# Reviewing a nanobody interface on an Xre family antitoxin

This site on the Xre family antitoxin from Bacillota posed a problem of mixed chemistry. Its helices placed tyrosines and aliphatic side chains among asparagines and charged residues, with more charges on the adjoining loops. A binder had to cover the nonpolar surface while leaving the polar groups paired or in water.

Target sequence: MTDEYLLNNKIKDSGYRLGYLAGKLNLSRAGLYNKINGKTEFLASEIQALSDILKLDGKEREEIFFNKKVDKLSTN

Starting nanobody (VHH): QLQLVESGGGLVQAGGSLRLSCTASGSTDAMGWFRQGPGKEREFVAVINWFRGRTYYVDSVKGRFTISRDNAKNTLYLQMNSLKSEDTAVYYCAALVITDRVESYWGKGTRVTVSS

The two are predicted to dock like this:
Amino acid sequence: MTDEYLLNNKIKDSGYRLGYLAGKLNLSRAGLYNKINGKTEFLASEIQALSDILKLDGKEREEIFFNKKVDKLSTN
Amino acid sequence: QLQLVESGGGLVQAGGSLRLSCTASGSTDAMGWFRQGPGKEREFVAVINWFRGRTYYVDSVKGRFTISRDNAKNTLYLQMNSLKSEDTAVYYCAALVITDRVESYWGKGTRVTVSS
């Protein structure tokens, strides 16, 4: 499960524009936006490409894309 | 330039409650709370994301803290119940704005002191 807040902080720190990242992932900008806001899930190939582009180590990749502590729904 | 102003901090006895508020000067894509205790690194507390209002909490506050957002007022809340001395920290409001880039913004913080 993706930690969207942590991912977006990594994107912010990278300085990359969303259009550039979308191109690298073979996504439209809207397609990327939907993935980084959690509407749709990343493909394994996209996770690998993002990890390479953002220079994530194995621990960071696990925390961002395979975070077991992420709640899916808020309580009403 | 987005501004974030926190309020609601103060001194409270262990077991007590506080409600923090953070008002943003404009729209945000996500908002959250972080804290920095004495001699510690700033740590994540809770976040509410823009899509479907999903919430995430650090384990140490689950069941005790509740994050919520009033979009009409551009205001984020943190209801803190069953406070413990280890919750003593400066609490910071944070926001993300996503346009062509991801931008982050931070408030100046509000101090919470939990006495035993």
């Amino acid at each position: 499960m993706t930690d969207e807040y942590l991912l977006n902080n990594k994107i912010k720190d990278s300085g990359y524009r969303l259009g550039y990242l979308a191109g690298k992932l073979n996504l439209s900008r809207a397609g990327l936006y939907n993935k980084i806001n959690g509407k749709t899930e990343f493909l394994a190939s996209e996770i690998q490409a993002l990890s390479d582009i953002l220079k994530l180590d194995g621990k960071e990749r696990e925390e961002i894309f395979f975070n077991k502590k992420v709640d899916k729904l808020s309580t009403n | 330039q987005l501004q974030l102003v926190e309020s609601g901090g103060g001194l409270v006895q262990a077991g007590g409650s506080l409600r923090l508020s953070c008002t943003a000067s404009g729209s945000t894509d996500a908002m959250g709370w972080f804290r920095q205790g004495p001699g510690k690194e700033r740590e994540f507390v809770a976040v509410i994301n823009w899509f479907r209002g999903r919430t995430y909490y650090v384990d140490s506050v689950k069941g005790r803290f509740t994050i919520s957002r009033d979009n009409a007022k551009n205001t984020l809340y943190l209801q803190m119940n069953s406070l413990k001395s280890e919750d003593t920290a400066v609490y910071y409001c944070a926001a993300l704005v996503i346009t062509d880039r991801v931008e982050s913004y931070w408030g100046k913080g509000t101090r919470v002191t939990v006495s035993s």

All structures and outcomes here were computed, and no affinity was measured. Numbering runs sequentially along each chain, without an antibody scheme. Each step mutated the best design so far, called the reference, and was compared with it.

## Step 1: Methionine in place of Leu96, glycine in place of Thr99

The variant with methionine at 96 and glycine at 99, both in the binder's CDR3 loop, performed better in prediction than the starting reference. Leu96 had rested on target Tyr5, while the longer, flexible methionine also reached target Asn8 and Asn9. Glycine preserved the backbone hydrogen bond to target Arg29. The wider packing plausibly helped, although neither mutation was tested alone. Both were carried forward.

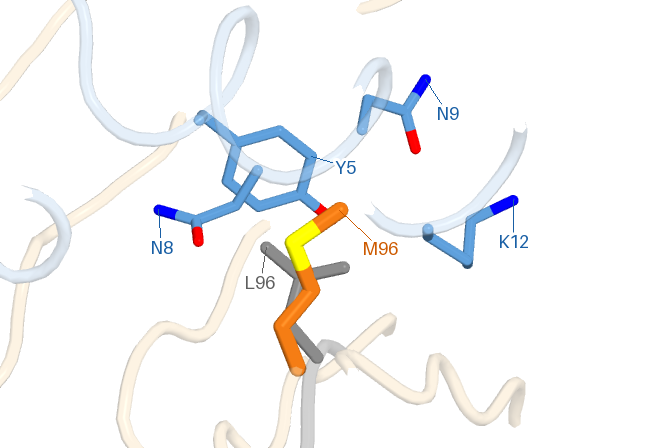
Methionine (orange, new) in place of Leu96 (gray, old), with target Tyr5, Asn8, Asn9 and Lys12 (blue). Throughout, dashed lines are the polar contacts of just the one model drawn; the text follows the consensus of the predictions, so the two can differ.

## Step 2: Leucine in place of Gly99, asparagine in place of Val102

Leucine at 99 and asparagine at 102 were assessed together, and predicted binding was judged far worse. No reliable pose emerged. In the reference, Val102 of CDR3 lay against target Asn8, Ile11 and Lys12, so a polar amide may have been costly to bury there. The leucine could also have contributed, and both were dropped.

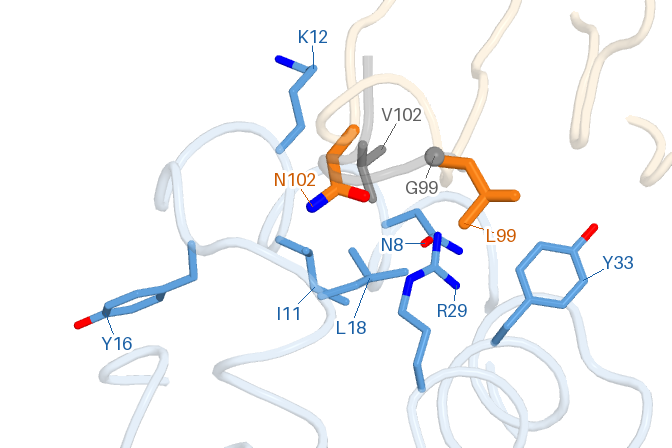
Asparagine in place of Val102 and leucine in place of Gly99, overlaid on the earlier pose near target Asn8, Ile11, Lys12 and Arg29.

## Step 3: Isoleucine in place of Arg52

With isoleucine at 52 in CDR2, predicted binding held steady. Arginine had touched target Gly38 and Lys39 and hydrogen-bonded to their backbones. Isoleucine retained only the packing against Gly38, which suggested that those bonds brought little net benefit. Elsewhere, binder Tyr56 met target Asp3, and binder Met96 left target Asn9. The reference was unchanged.

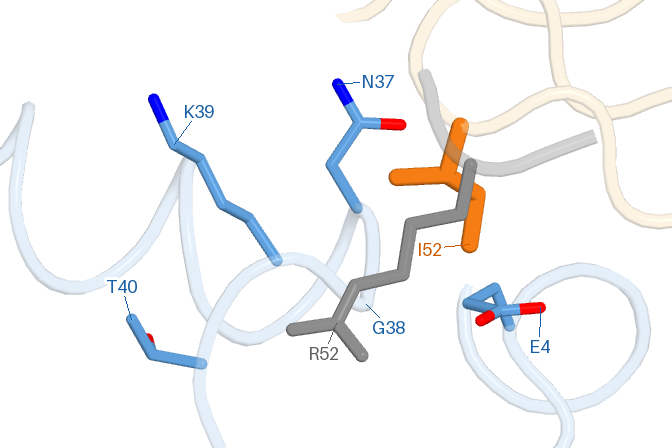
Isoleucine in place of Arg52, beside target Asn37, Gly38 and Lys39.

## Step 4: Isoleucine in place of Gly99, glutamine in place of Arg101

In silico, affinity declined with isoleucine at 99 and glutamine at 101, so neither CDR3 mutation was kept. The backbone at 99 still bonded to target Arg29. Glutamine stayed against target Arg17 and removed a close pairing of positive charges, but lost arginine's hydrogen bond to the backbone of target Gly15. Binder Arg52 also stopped packing against target Gly38. Either the missing bond or the added bulk at 99 could have been responsible.

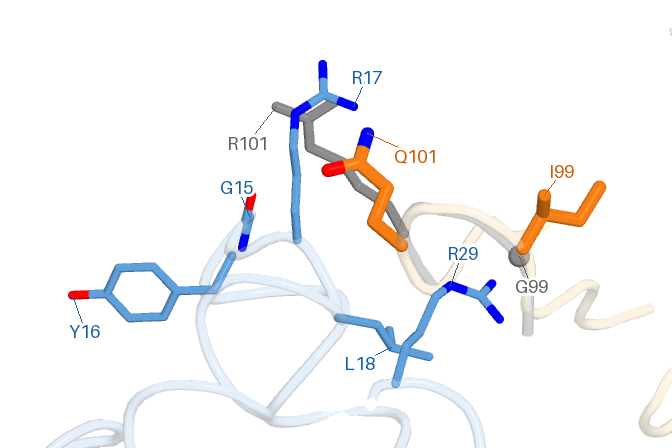
Glutamine in place of Arg101 and isoleucine in place of Gly99, with target Gly15, Arg17 and Arg29.

## Step 5: Asparagine in place of Asp29

The variant with asparagine at 29 in CDR1 seemed, as modelled, to bind about as strongly as the reference. Aspartate had touched and hydrogen-bonded to target Tyr33. The amide, able to donate as well as accept, bonded to both Tyr33 and target Asn37 but gave up the packing. This apparently even trade left the reference in place.

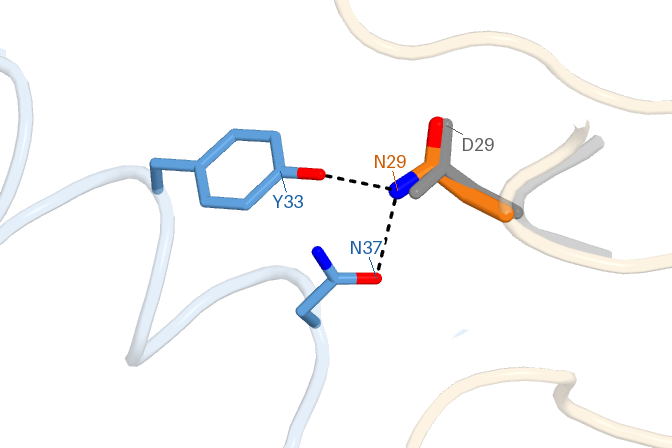
Asparagine in place of Asp29, with target Tyr33 and Asn37.

## Step 6: Tyrosine in place of Phe51

When tyrosine was introduced at 51 in CDR2, the computed verdict for binding was no change. Either ring leaned on target Lys39, and the added hydroxyl found no partner on the target. Neighbouring binder Arg52 lost its packing against target Gly38 without evident cost. Phenylalanine stayed.

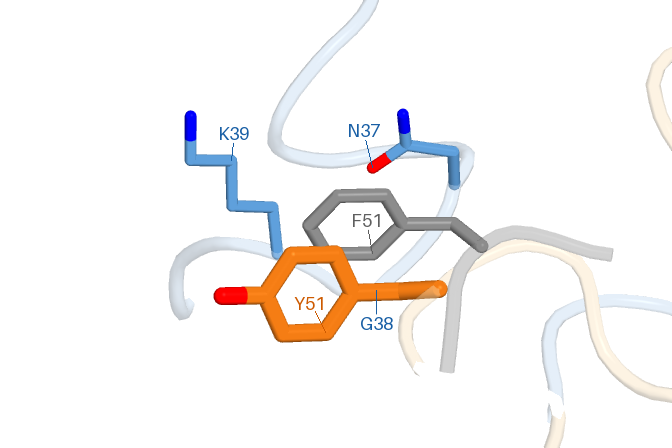
Tyrosine in place of Phe51, beside target Asn37, Gly38 and Lys39.

## Step 7: Asparagine in place of Phe51, glutamate in place of Arg101

The variant with asparagine at 51 and glutamate at 101 performed worse than the reference in prediction and was set aside. Asparagine still touched target Lys39, though binder Arg52 lost its hold on target Gly38. Glutamate lay against target Arg17 without forming a salt bridge, and the bond to target Gly15 disappeared again. That recurring loss hinted that the bond mattered more than charge matching, but position 101 was never mutated alone.

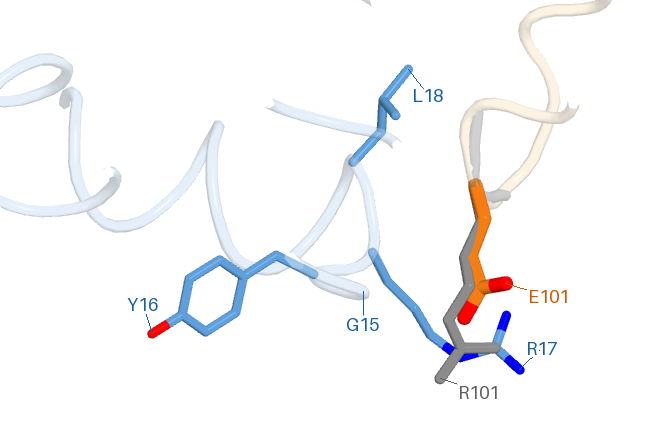
Glutamate in place of Arg101, with target Gly15, Tyr16, Arg17 and Leu18.

## Step 8: Asparagine in place of Asp29, isoleucine in place of Arg52

Asparagine at 29 and isoleucine at 52 were assessed as a pair, and predicted binding was judged better. As before, Asn29 bonded to target Tyr33 and Asn37, while Ile52 touched target Gly38 without arginine's backbone bonds. In addition, binder Phe51 now settled against target Asn37. Two individually neutral mutations may thus have cooperated to improve the fit around the end of that helix. The pair entered the reference.

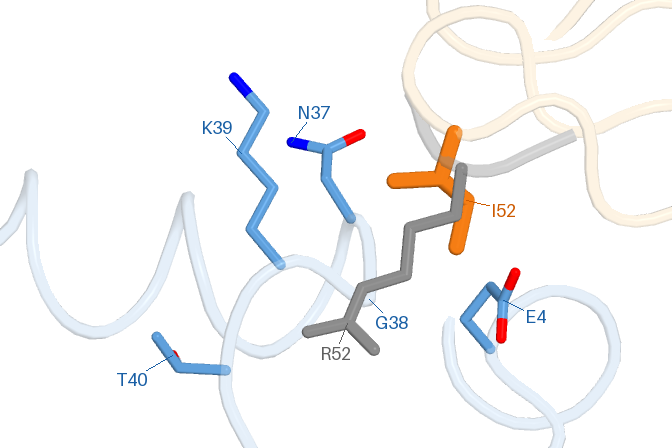
Isoleucine in place of Arg52, with target Glu4, Asn37, Gly38 and Lys39.

## Step 9: Aspartate in place of Ser104

With aspartate at 104, near the end of CDR3, predicted binding weakened sharply. Aspartate kept serine's contact with target Lys12 and added a salt bridge to it, while binder Asp100 lost one to target Arg29. This exchange did not readily explain so large a decline, though another acid beside binder Glu103 may have disturbed the loop. Serine was retained.

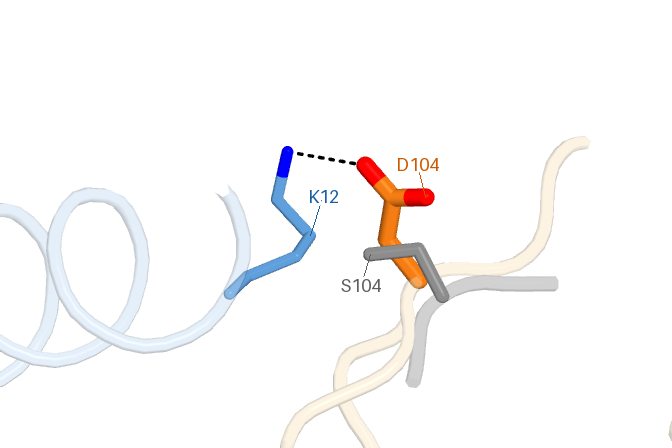
Aspartate in place of Ser104, beside target Lys12.

## Step 10: Tyrosine in place of Val102

In silico, tyrosine at 102 lowered affinity relative to the reference and was not adopted. It kept valine's contacts with target Asn8, Ile11 and Lys12 and hydrogen-bonded to Asn8. Binder Asp100 gained bonds to the target backbone at Leu18 and Gly19, and binder Tyr56 reached target Tyr5. However, binder Met96 came away from target Tyr5, Asn8 and Asn9. The large ring apparently displaced packing worth more than these gains.

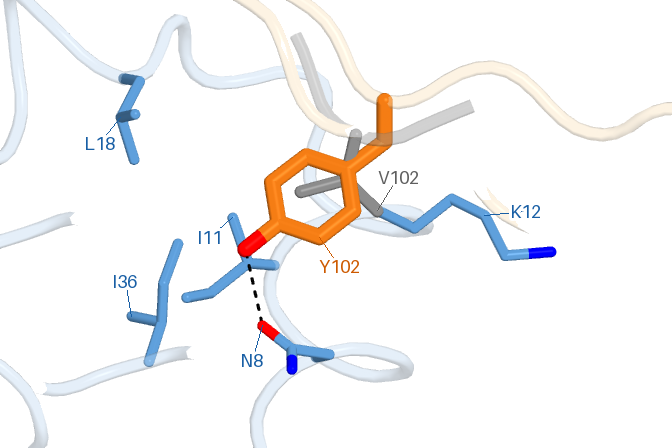
Tyrosine in place of Val102, among target Asn8, Ile11 and Lys12.

## Step 11: Tryptophan in place of Glu103

The variant with tryptophan at 103 in CDR3 seemed, in the calculation, to bind far less strongly than the reference. Glutamate had only grazed target Lys12, yet the variant could not be placed reliably on the target. Added bulk and lost charge were both possible causes, and the mutation was discarded.

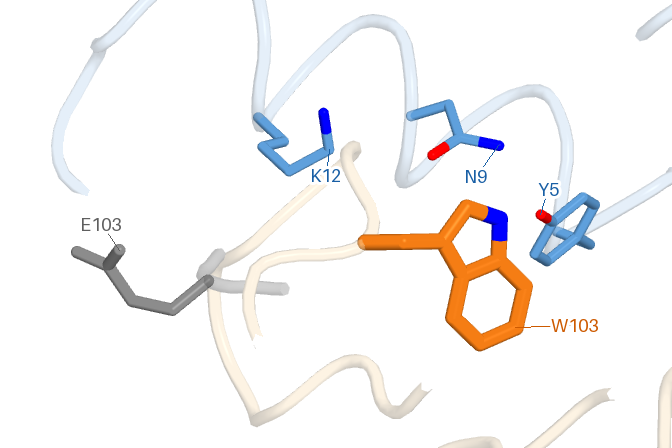
Tryptophan in place of Glu103, overlaid on the earlier pose near target Tyr5, Asn9 and Lys12.

## Step 12: Serine in place of Glu103

When serine was introduced at 103, the computed verdict for binding was severe impairment, again without a dependable pose. Because a small residue fared like a large one, bulk alone was an unlikely explanation. Glutamate may have supported the loop's shape or complemented the target's nearby positive charge, neither of which its marginal contact established. It remained in the reference.

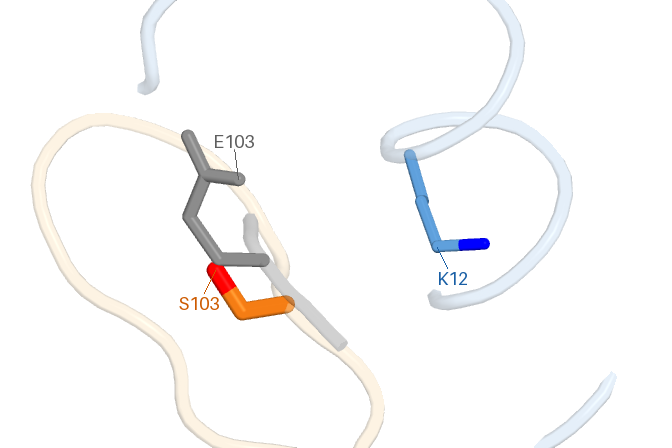
Serine in place of Glu103, with target Lys12.

## Step 13: Leucine in place of Val102

The variant with leucine at 102 performed worse than the reference in prediction. Leucine met target Asn8, Ile11 and Lys12 just as valine had. Binder Tyr56 again gained target Tyr5, while binder Met96 lost target Tyr5 and Asn9. As with tyrosine, a larger side chain appeared to unsettle the methionine, and valine stayed.

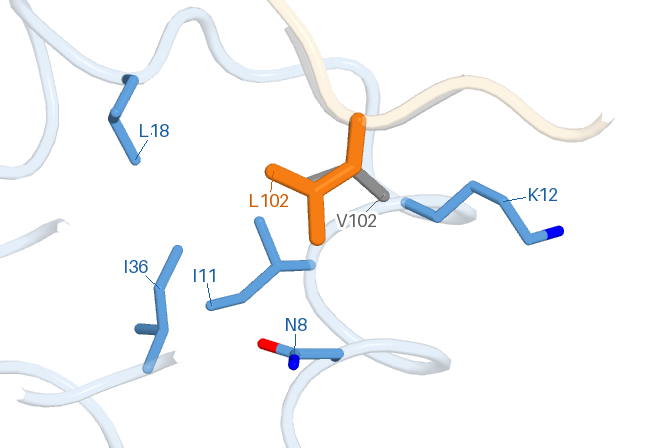
Leucine in place of Val102, among target Asn8, Ile11 and Lys12.

## Step 14: Tryptophan in place of Phe51, serine in place of Met96

Tryptophan at 51 and serine at 96 were assessed together, and predicted binding was judged far worse. Phe51 had contacted target Tyr33, Asn37 and Lys39, of which tryptophan kept only Lys39. The short serine made no lasting contact where methionine had spanned target Tyr5, Asn8 and Asn9. Packing thinned at both sites, so either could have driven the decline. Neither mutation was kept.

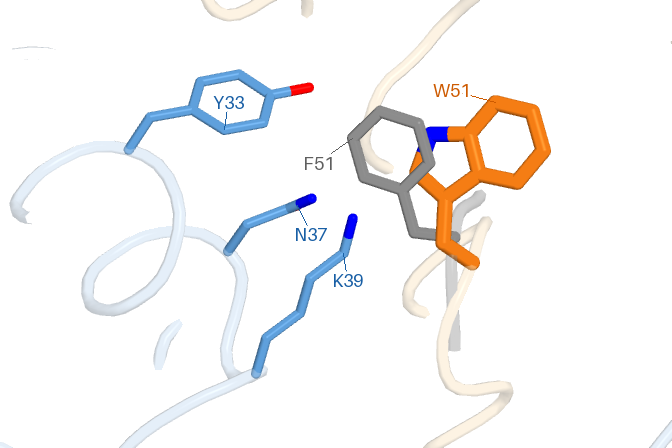
Tryptophan in place of Phe51, with target Tyr33, Asn37 and Lys39.

## Step 15: Tyrosine in place of Val47, lysine in place of Arg54

With tyrosine at 47, at the edge of CDR2, and lysine at 54 within it, predicted binding weakened. Tyrosine touched target Tyr5 as valine had. Lysine preserved the salt bridge to target Glu4 and bonded to the backbone of target Thr2, but lacked arginine's packing against Glu4. Binder Asp100 also lost its salt bridge to target Arg29. The losses may have outweighed the new bond, and the pair was dropped.

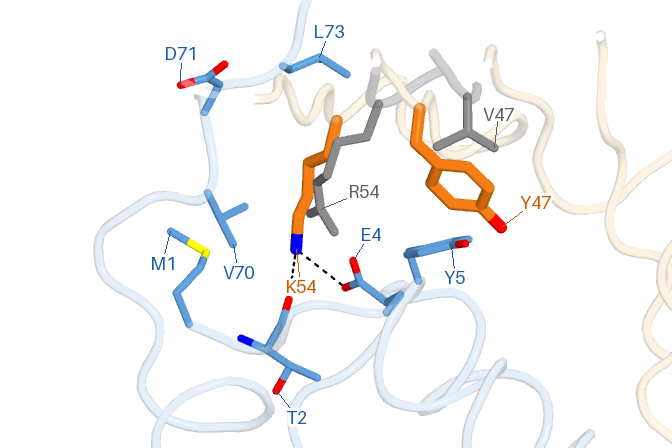
Lysine in place of Arg54 and tyrosine in place of Val47, with target Thr2, Glu4 and Tyr5.

## Step 16: Phenylalanine in place of Ala30

In silico, phenylalanine at 30 in CDR1 improved affinity over the reference. Alanine had made no persistent contact there, whereas the ring lay across target Glu4, Tyr5 and Asn8. Binder Ile98 also reached target Asn8, although binder Phe51 left target Asn37. The ring probably filled unused space along the helix, and it was carried forward.

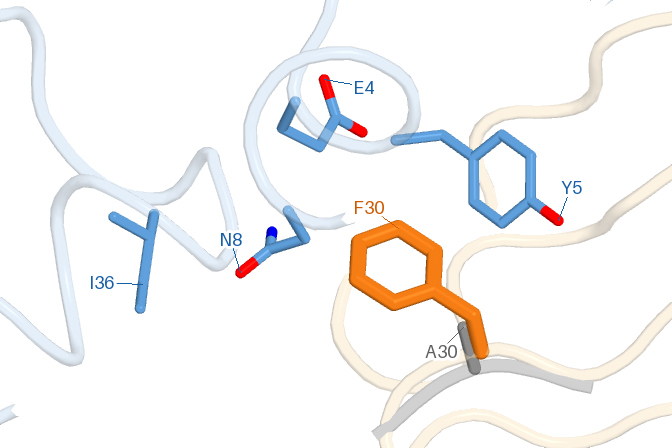
Phenylalanine in place of Ala30, with target Glu4, Tyr5, Asn8 and Ile36.

## The resulting design and what the predictions favored

The best design came from step 16 and combined Asn29, Phe30, Ile52, Met96 and Gly99. Its predicted binding was far better than that of the starting nanobody, and its interface was modelled with confidence.

Final sequence: QLQLVESGGGLVQAGGSLRLSCTASGSTNFMGWFRQGPGKEREFVAVINWFIGRTYYVDSVKGRFTISRDNAKNTLYLQMNSLKSEDTAVYYCAAMVIGDRVESYWGKGTRVTVSS

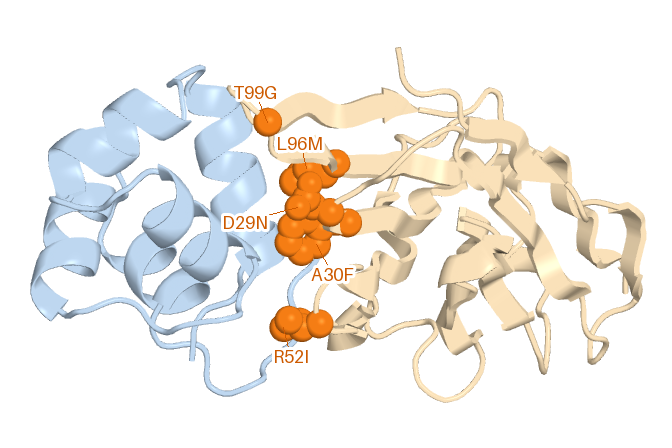
The whole final complex, with the target pale blue, the binder pale orange and the side chains that differ from the start as orange spheres.

The predictions favored nonpolar coverage of the target helix from Glu4 to Lys12, using an aromatic ring at binder position 30, a long flexible chain at 96 and a compact valine at 102. Binder Ile98, never varied, extended that coverage to target Leu18, Tyr33 and Ile36. Around target Asn37 and Gly38, an amide at 29 and isoleucine at 52 helped only together, while 51 accepted phenylalanine or tyrosine.

Among polar contacts, the favored design paired binder Arg54 with target Glu4, binder Asp100 with target Arg17 and the Leu18 backbone, and binder Arg101 with the backbone of target Gly15. The predictions argued against enlarging binder Val102, replacing Glu103 or putting aspartate at 104. Less certainly, since those mutations came in pairs, they also argued against shortening Met96 or replacing Arg101. Overall, they favored filling open space while preserving neighbouring packing over simply adding hydrogen bonds or salt bridges.